Side chains at the interface of a minibinder and a DUF3168 protein

The target is a DUF3168 domain-containing protein from Alphaproteobacteria, possibly a single domain of a larger chain. The site lies mainly on its beta strands, with a helix and a loop alongside, and offers both an exposed strand edge and a sheet face bearing polar and hydrophobic side chains.

Target sequence: MSAQVALRAALVKALRADADLTALTGGERVHDGAPRGGAHPFIELGPIVSRPLLSRAEEGEEHEAEILVHSRKEARGEVAALMAAAREAVLAGAGGFLDGHVLVNAGTLDERSERLADGRTWRGRLRLRLVSEPAD

Starting binder, 63 residues: MSEEEFREFPFVFFNRKGRRPVTVSVPVPVSLEDDPELRAAVAEALSEVQQEAYYLFKDLLEQ

Predicted complex (target, then binder):
């Protein structure tokens, strides 16, 4: 299984397993890709871009992943809380074995939010950098 | 000087054996977030810091 496929599964699992995040969404609100007409708030796993790790003669890959959170509250408080909880869920829960791969580190690159064109939805975008190596 | 607000950017380093992660956080002034070019430069810097920190901690994490 490729490192990206394994990472995608691990990220969804970590987000779904986190109690604080589930409490904020009020249910099973984590999707791989945007749901058609789903309930708010919700979280979706966005694109993952993967490339070989360039430093040293390591057999690793680096991945940039986006996690998107959606809130229909009038103010930014809920989307901010969702982004923070999603970050913590991934940083706490995505480590370890990824079906033939090991996640060796993860970090945040960017957090931002914006009001969508519908005028009602806040979307938060969390960008992460993750590094995987083949399992020994 | 006025008091500056910082956003923490955490990096977590996972240990294959012990599964006891190490967290390092980089504080970045919130004022840098207003300019898209500065924000992109910060993201690139954070990526490089994460990579170098990994090599610094790698041996410790595997003991």
């Amino acid at each position: 299984m490729s490192a990206q496929v394994a990472l995608r599964a691990a990220l969804v699992k970590a987000l779904r397993a986190d109690a604080d995040l589930t409490a904020l969404t009020g249910g099973e609100r984590v999707h791989d890709g945007a749901p058609r007409g789903g309930a708010h708030p919700f979280i979706e796993l966005g694109p993952i871009v993967s490339r070989p790790l360039l430093s040293r003669a390591e057999e690793g890959e680096e991945h940039e992943a986006e996690i998107l959170v959606h809130s229909r509250k009038e103010a930014r408080g809920e989307v901010a809380a969702l982004m923070a909880a999603a970050r913590e869920a991934v940083l706490a829960g995505a480590g370890g074995f990824l079906d033939g791969h090991v996640l060796v580190n993860a970090g945040t690159l960017d957090e931002r939010s914006e009001r969508l064109a519908d005028g009602r939805t806040w979307r938060g975008r969390l960008r992460l950098r993750l590094v995987s190596e083949p399992a020994d | 000087m006025s008091e500056e607000e910082f956003r923490e950017f955490p990096f977590v380093f996972f240990n294959r054996k012990g599964r006891r992660p190490v967290t390092v956080s980089v504080p970045v002034p919130v004022s840098l977030e207003d300019d898209p070019e500065l924000r992109a430069a910060v993201a690139e810097a954070l990526s490089e810091v994460q990579q170098e920190a990994y090599y610094l901690f790698k041996d410790l994490l595997e003991q």

Structures and outcomes here are computed rather than measured, with every effect inferred by comparing predicted complexes.

The binder's first strand pairs with the target's strand edge: binder Pro10, Val12 and Phe14 make backbone hydrogen bonds to target Thr108, Ala106 and Val104, respectively. The binder's second helix lies across the sheet, over target Leu109, Asn105 and Arg129. Each trial makes one replacement in the current lead, which at first is the starting design.

Trial 1 is Phe14His, in the loop after the binder's first strand, and it underperforms in silico. Besides its backbone bond to target Val104, Phe14 rests against target Gly95 and the stretch from Leu103 to Ala106. Histidine instead hydrogen-bonds to the backbone of target Leu91, the binder shifts, and its Pro10 leaves target Arg87 and Leu91. A polar ring may draw the loop toward a different partner and unsettle the strand.

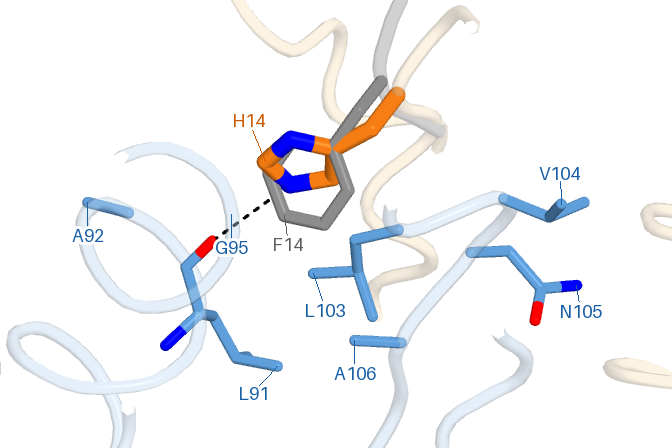
Phe14His, with the old side chain in gray, the new one in orange and target residues, including Leu91, Gly95 and Val104, in blue. These views use one predicted model apiece and draw its polar contacts as dashes; the discussion ignores those that don't recur across predictions.

In trial 2, Phe9Ile in the first strand comes out behind in the prediction. The phenylalanine lies against target Thr108 and Leu109, whereas isoleucine finds no lasting partner. The binder slips, and its Pro10 loses the backbone bond to target Thr108. The shorter, branched side chain probably cannot cover the same surface as the flat ring.

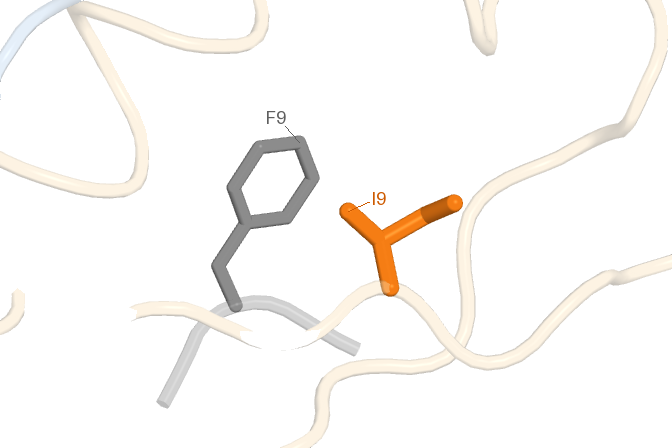
Phe9Ile, with the old binder laid onto the new pose and no target residue near enough to draw.

With Gln51Ile, in the second helix, computed binding goes down sharply in trial 3. Gln51 hydrogen-bonds to target Arg129, and with isoleucine there the binder cannot be placed reliably. A hydrocarbon side chain cannot accept a hydrogen bond from arginine, which is a likely cause.

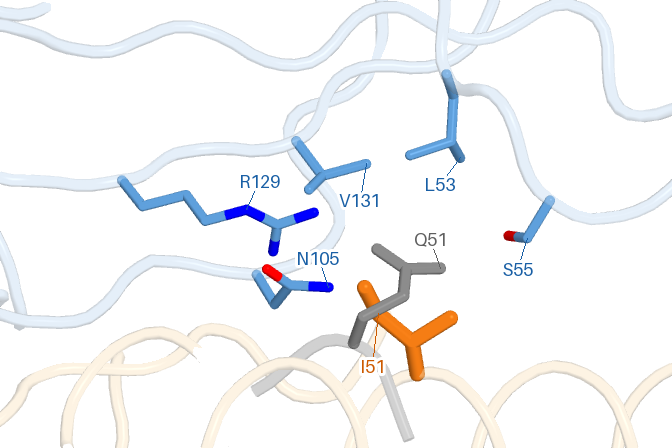
Gln51Ile, laid onto the earlier pose, near target Leu53, Arg129 and Val131.

Trial 4, Tyr55Arg, leaves predicted binding about the same. Farther along the second helix, Tyr55 hydrogen-bonds to target Ser55 and touches target Arg56, while arginine leans on target Ala57. Binder Lys58 also trades its salt bridge with target Glu58 for a hydrogen bond to the Ala57 backbone. Gains and losses seem to balance, and the replacement is not kept.

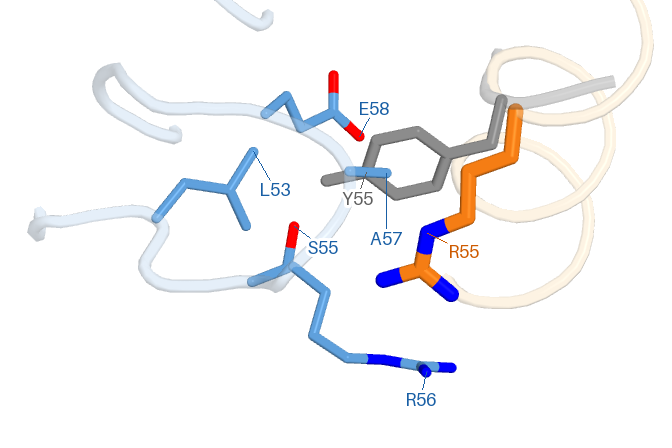
Tyr55Arg beside target Ser55, Arg56, Ala57 and Glu58.

Gln51Leu, in trial 5, underperforms by a wide margin in silico. The hydrogen-bond partner for target Arg129 is again removed, and again no convincing complex emerges. Leucine generally suits a helix better than isoleucine does, so the shared problem looks like lost polarity more than poor helix formation.

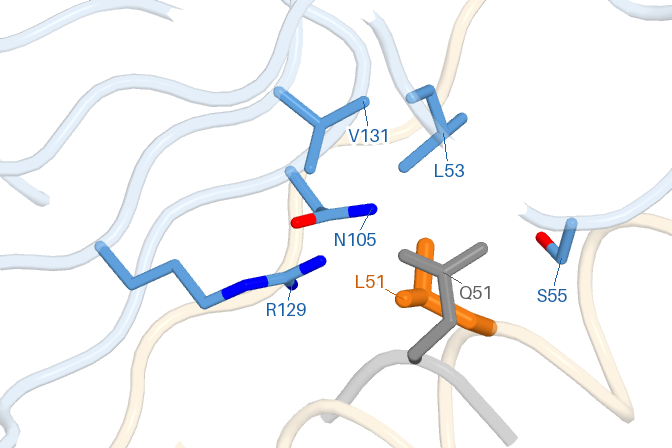
Gln51Leu, superimposed on the earlier pose, with target Leu53, Asn105 and Arg129.

Trial 6 makes Arg39Met, early in the second helix, a replacement expected to hurt. Arg39 lies against target Asp110 but also near the like charge of target Arg112. Methionine removes that repulsion yet only grazes these residues, and binder Gln50 loses its hydrogen bonds to target Asn105 and the Arg129 backbone. Relieving a charge conflict apparently does not repay the contacts given up.

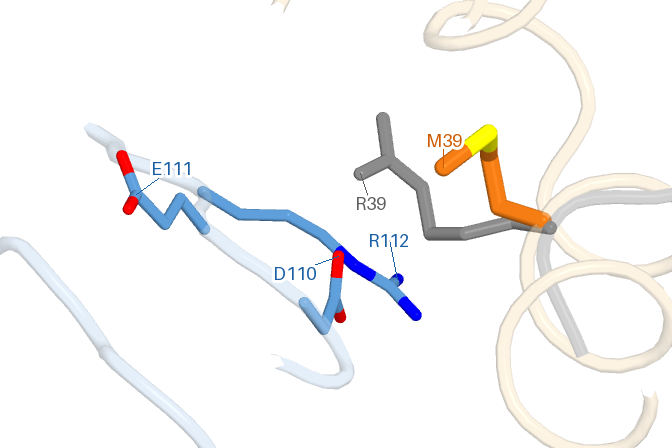
Arg39Met next to target Asp110, Glu111 and Arg112.

In trial 7, Lys58Asn sends computed binding down. From late in the second helix, lysine forms salt bridges with target Glu58 and Glu133. Asparagine, shorter and neutral, holds neither, and binder Arg16 also loses contacts, including its salt bridge to target Asp136. This acidic patch seems to suit a long, positive side chain.

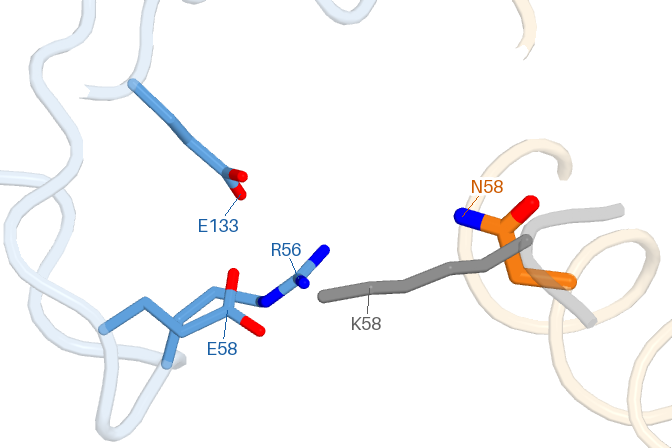
Lys58Asn with target Arg56, Glu58 and Glu133.

Gln50His, in the middle of that helix, comes out behind in the prediction for trial 8. Glutamine links target Asn105 and the backbone of target Arg129 through hydrogen bonds. Histidine holds only Asn105, and the binder moves, lifting its Phe9 off target Thr108 and Leu109. The stiff ring may be unable to span both strands as the amide does.

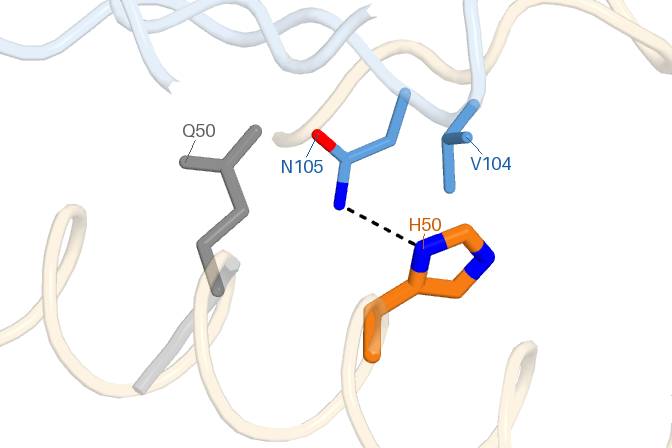
Gln50His near target Val104 and Asn105, with the old binder laid onto the new pose.

Trial 9 is Gln50Glu, and computed binding goes down steeply. The prediction no longer settles on a trustworthy arrangement. Glutamate has nearly the shape of glutamine but cannot donate a hydrogen bond, and it brings a charge to a closely packed spot. Together with the histidine result, this suggests that bridging target Asn105 and the Arg129 backbone takes a donor with the proper reach.

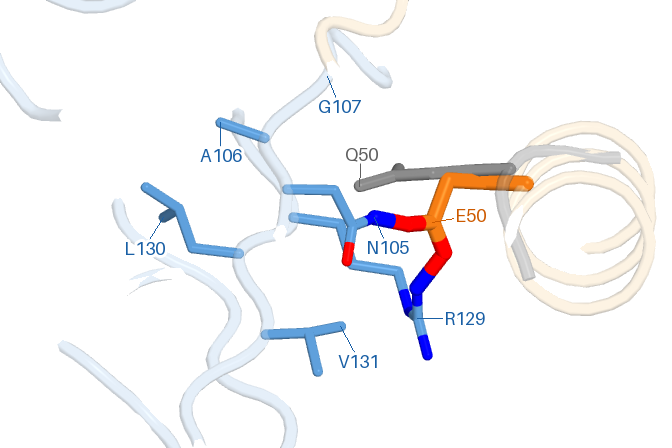
Gln50Glu among target Asn105, Gly107, Arg129 and Val131.

Ser47Glu, a turn earlier in the helix, underperforms in silico in trial 10. Serine hydrogen-bonds to target Arg129. Glutamate merely rests against that residue, and although it gains a salt bridge with target Arg51, it also approaches target Glu62 and Glu64. Repulsion or added bulk may outweigh the new pairing. The starting design is still the current lead.

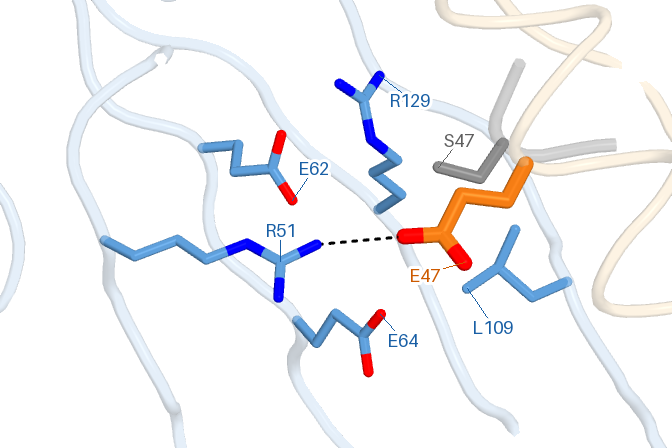
Ser47Glu with target Arg51, Glu62, Glu64 and Arg129.

Trial 11, Gln51Asp, outperforms the current lead in silico. The hydrogen bond to target Arg129 becomes a salt bridge, and neighboring binder Gln50 gains a hydrogen bond to the same arginine. At the rim, binder Arg16 and Lys58 lose their salt bridges to target Asp136 and Glu58, respectively. A well-placed charge pair at the center seems to be worth more than those outer contacts. Asp51 is carried forward.

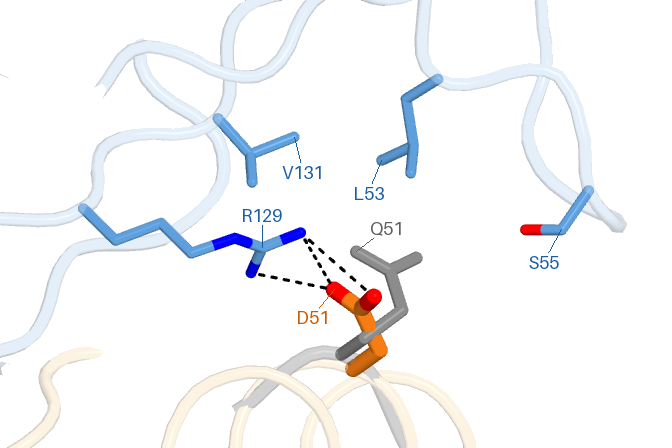
Gln51Asp near target Leu53, Ser55, Arg129 and Val131.

In trial 12, Phe9Met is expected to hurt greatly. The ring that covers target Thr108 and Leu109 is gone, and the binder's position becomes uncertain. Methionine is longer and more flexible than isoleucine, so hydrophobic reach alone does not appear to replace an aromatic face on this strand.

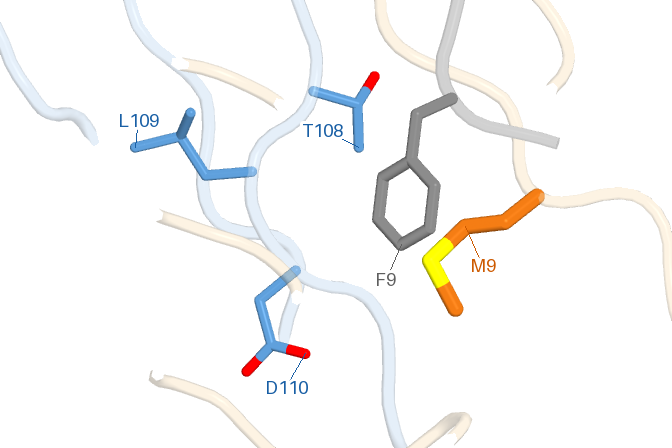
Phe9Met, laid onto the earlier pose, beside target Thr108, Leu109 and Asp110.

Phe13Met, also in the first strand, comes out far behind in the prediction for trial 13. Phe13 sits against target Asn105, while methionine keeps no consistent contact and the binder adopts a different pose. The ring may help fix the strand's position beside the same asparagine that binder Gln50 holds from the helix.

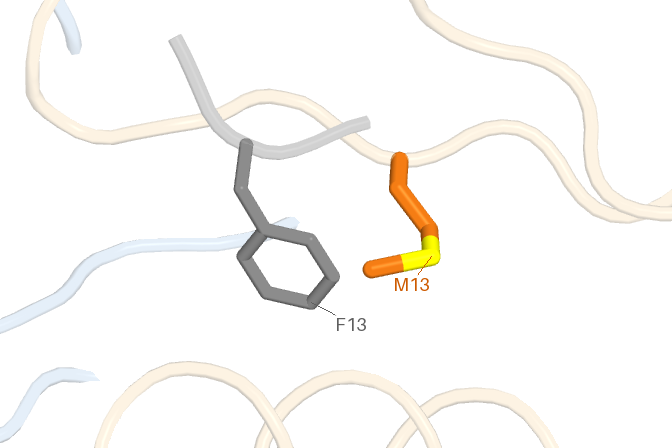
Phe13Met, with the old binder superimposed on the new pose and no target residue within drawing range.

Trial 14 tests Asp51Gly, which underperforms heavily in silico. Removing the side chain removes the salt bridge to target Arg129, and no dependable binding mode is found. Glycine may also loosen the helix, but what it shares with isoleucine and leucine is the lack of a polar side chain for the arginine.

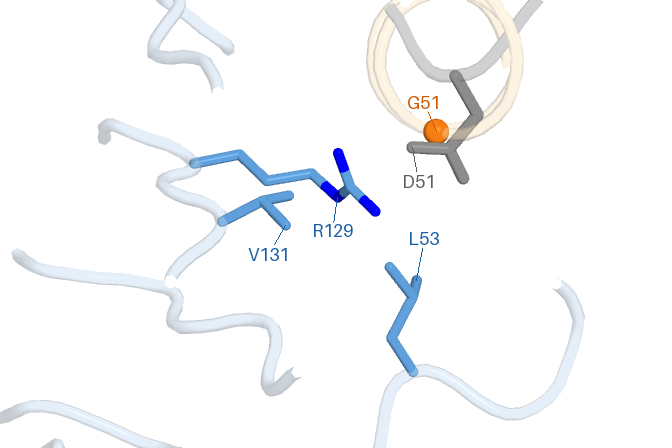
Asp51Gly with target Leu53, Arg129 and Val131.

With Phe9Leu in trial 15, computed binding goes down a long way. Where phenylalanine lies on target Thr108 and Leu109, the leucine variant gives too uncertain a complex for contacts to be read. Isoleucine, methionine and leucine all fall short here, which points to the size and flatness of the ring as the useful features.

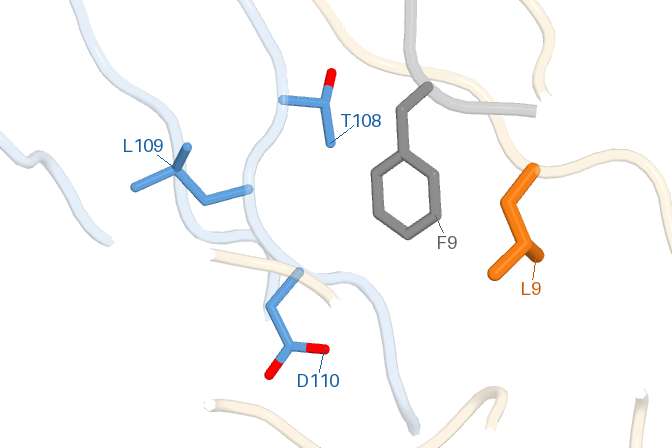
Phe9Leu, overlaid on the earlier pose, near target Thr108, Leu109 and Asp110.

Trial 16 is Phe11Met, and it comes out ahead in the prediction. Old and new side chains both lie over target Gly107 from the binder's first strand. Adjacent binder Pro10 gains a further hydrogen bond from its backbone to target Thr108, while binder Gln50 gives up its added bond to target Arg129. A slimmer side chain may let the paired strands settle together, though the contacts only hint at this. Met11 joins Asp51 in the current lead.

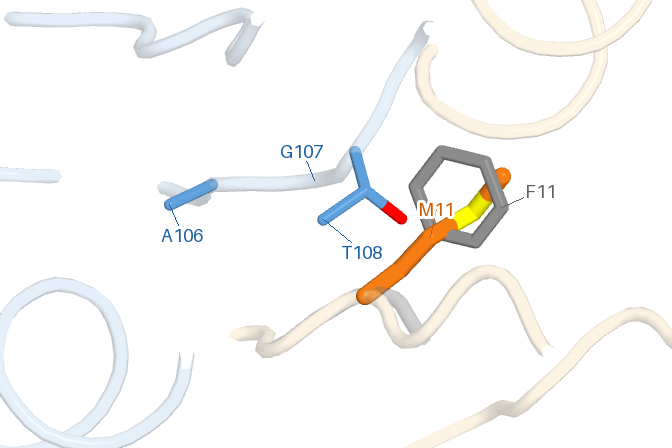
Phe11Met beside target Ala106, Gly107 and Thr108.

Ser47Tyr, in trial 17, is expected to hurt severely. In the current lead this helix serine nestles against target Arg129, and with tyrosine the binder has no reliable placement. The large ring probably crowds the gap between helix and sheet, consistent with glutamate also doing worse than serine.

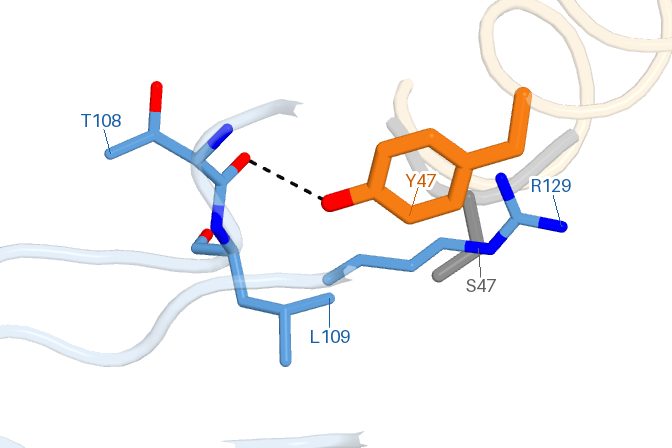
Ser47Tyr near target Thr108, Leu109 and Arg129.

In trial 18, Glu62Arg comes out level with the current lead in the prediction. Binder Glu62, at the end of the second helix, has no regular partner on the target. Arginine reaches target Glu58 for a salt bridge, and binder Arg39 gains one with target Asp110. These pairs bring no clear benefit, perhaps because they are exposed to water, and the replacement is left out.

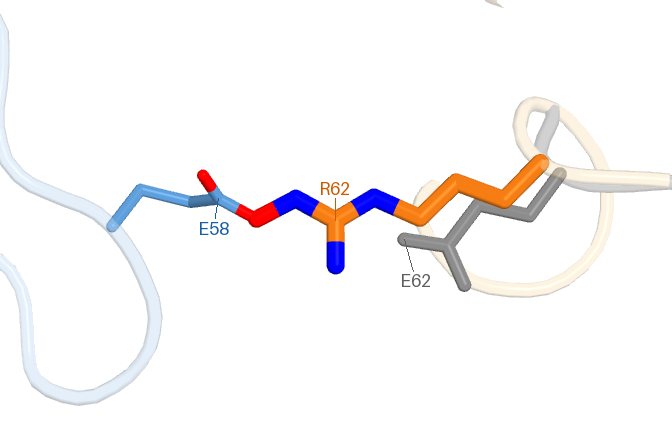
Glu62Arg with target Glu58.

The best design overall carries Gln51Asp and Phe11Met. It far outperforms the starting design in silico, and its interface is predicted with confidence.

Final sequence: MSEEEFREFPMVFFNRKGRRPVTVSVPVPVSLEDDPELRAAVAEALSEVQDEAYYLFKDLLEQ

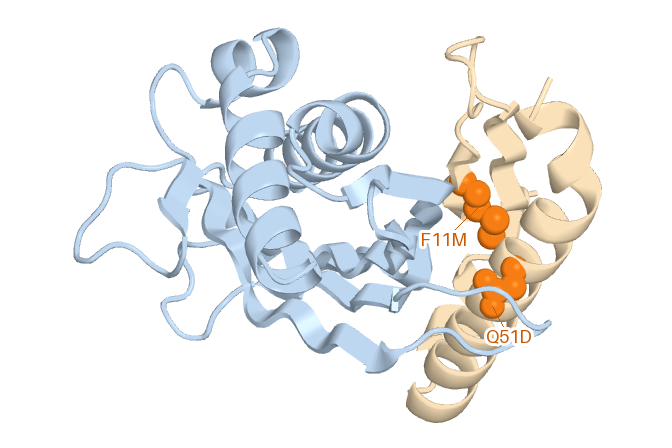
The whole final complex, with the target in pale blue, the binder in pale orange and the side chains changed by Phe11Met and Gln51Asp as orange spheres.

For this target, the predictions favor a binder strand paired backbone to backbone with target Val104 through Thr108. Along that strand and the following loop, they favor phenylalanine at binder position 9 over target Thr108 and Leu109, at 13 against target Asn105, and at 14 beside target Leu103. Binder position 11, over target Gly107, does better with methionine, so each ring has to be judged in its own surroundings.

On the binder's helix, the predictions favor a polar cluster around target Arg129: a small serine at 47, a glutamine at 50 that also reaches target Asn105, and an aspartate at 51 to pair with the positive charge. Binder Arg39 and Lys58 are preferred to the neutral residues tried, although Lys58 has no steady contact in the final complex, while positions 55 and 62 accept arginine without gain. The changes to avoid, as modelled, are aliphatic side chains at binder positions 9 and 13, histidine at 14, larger residues at 47, loss of the amide at 50, and any residue at 51 that leaves target Arg129 without its polar partner.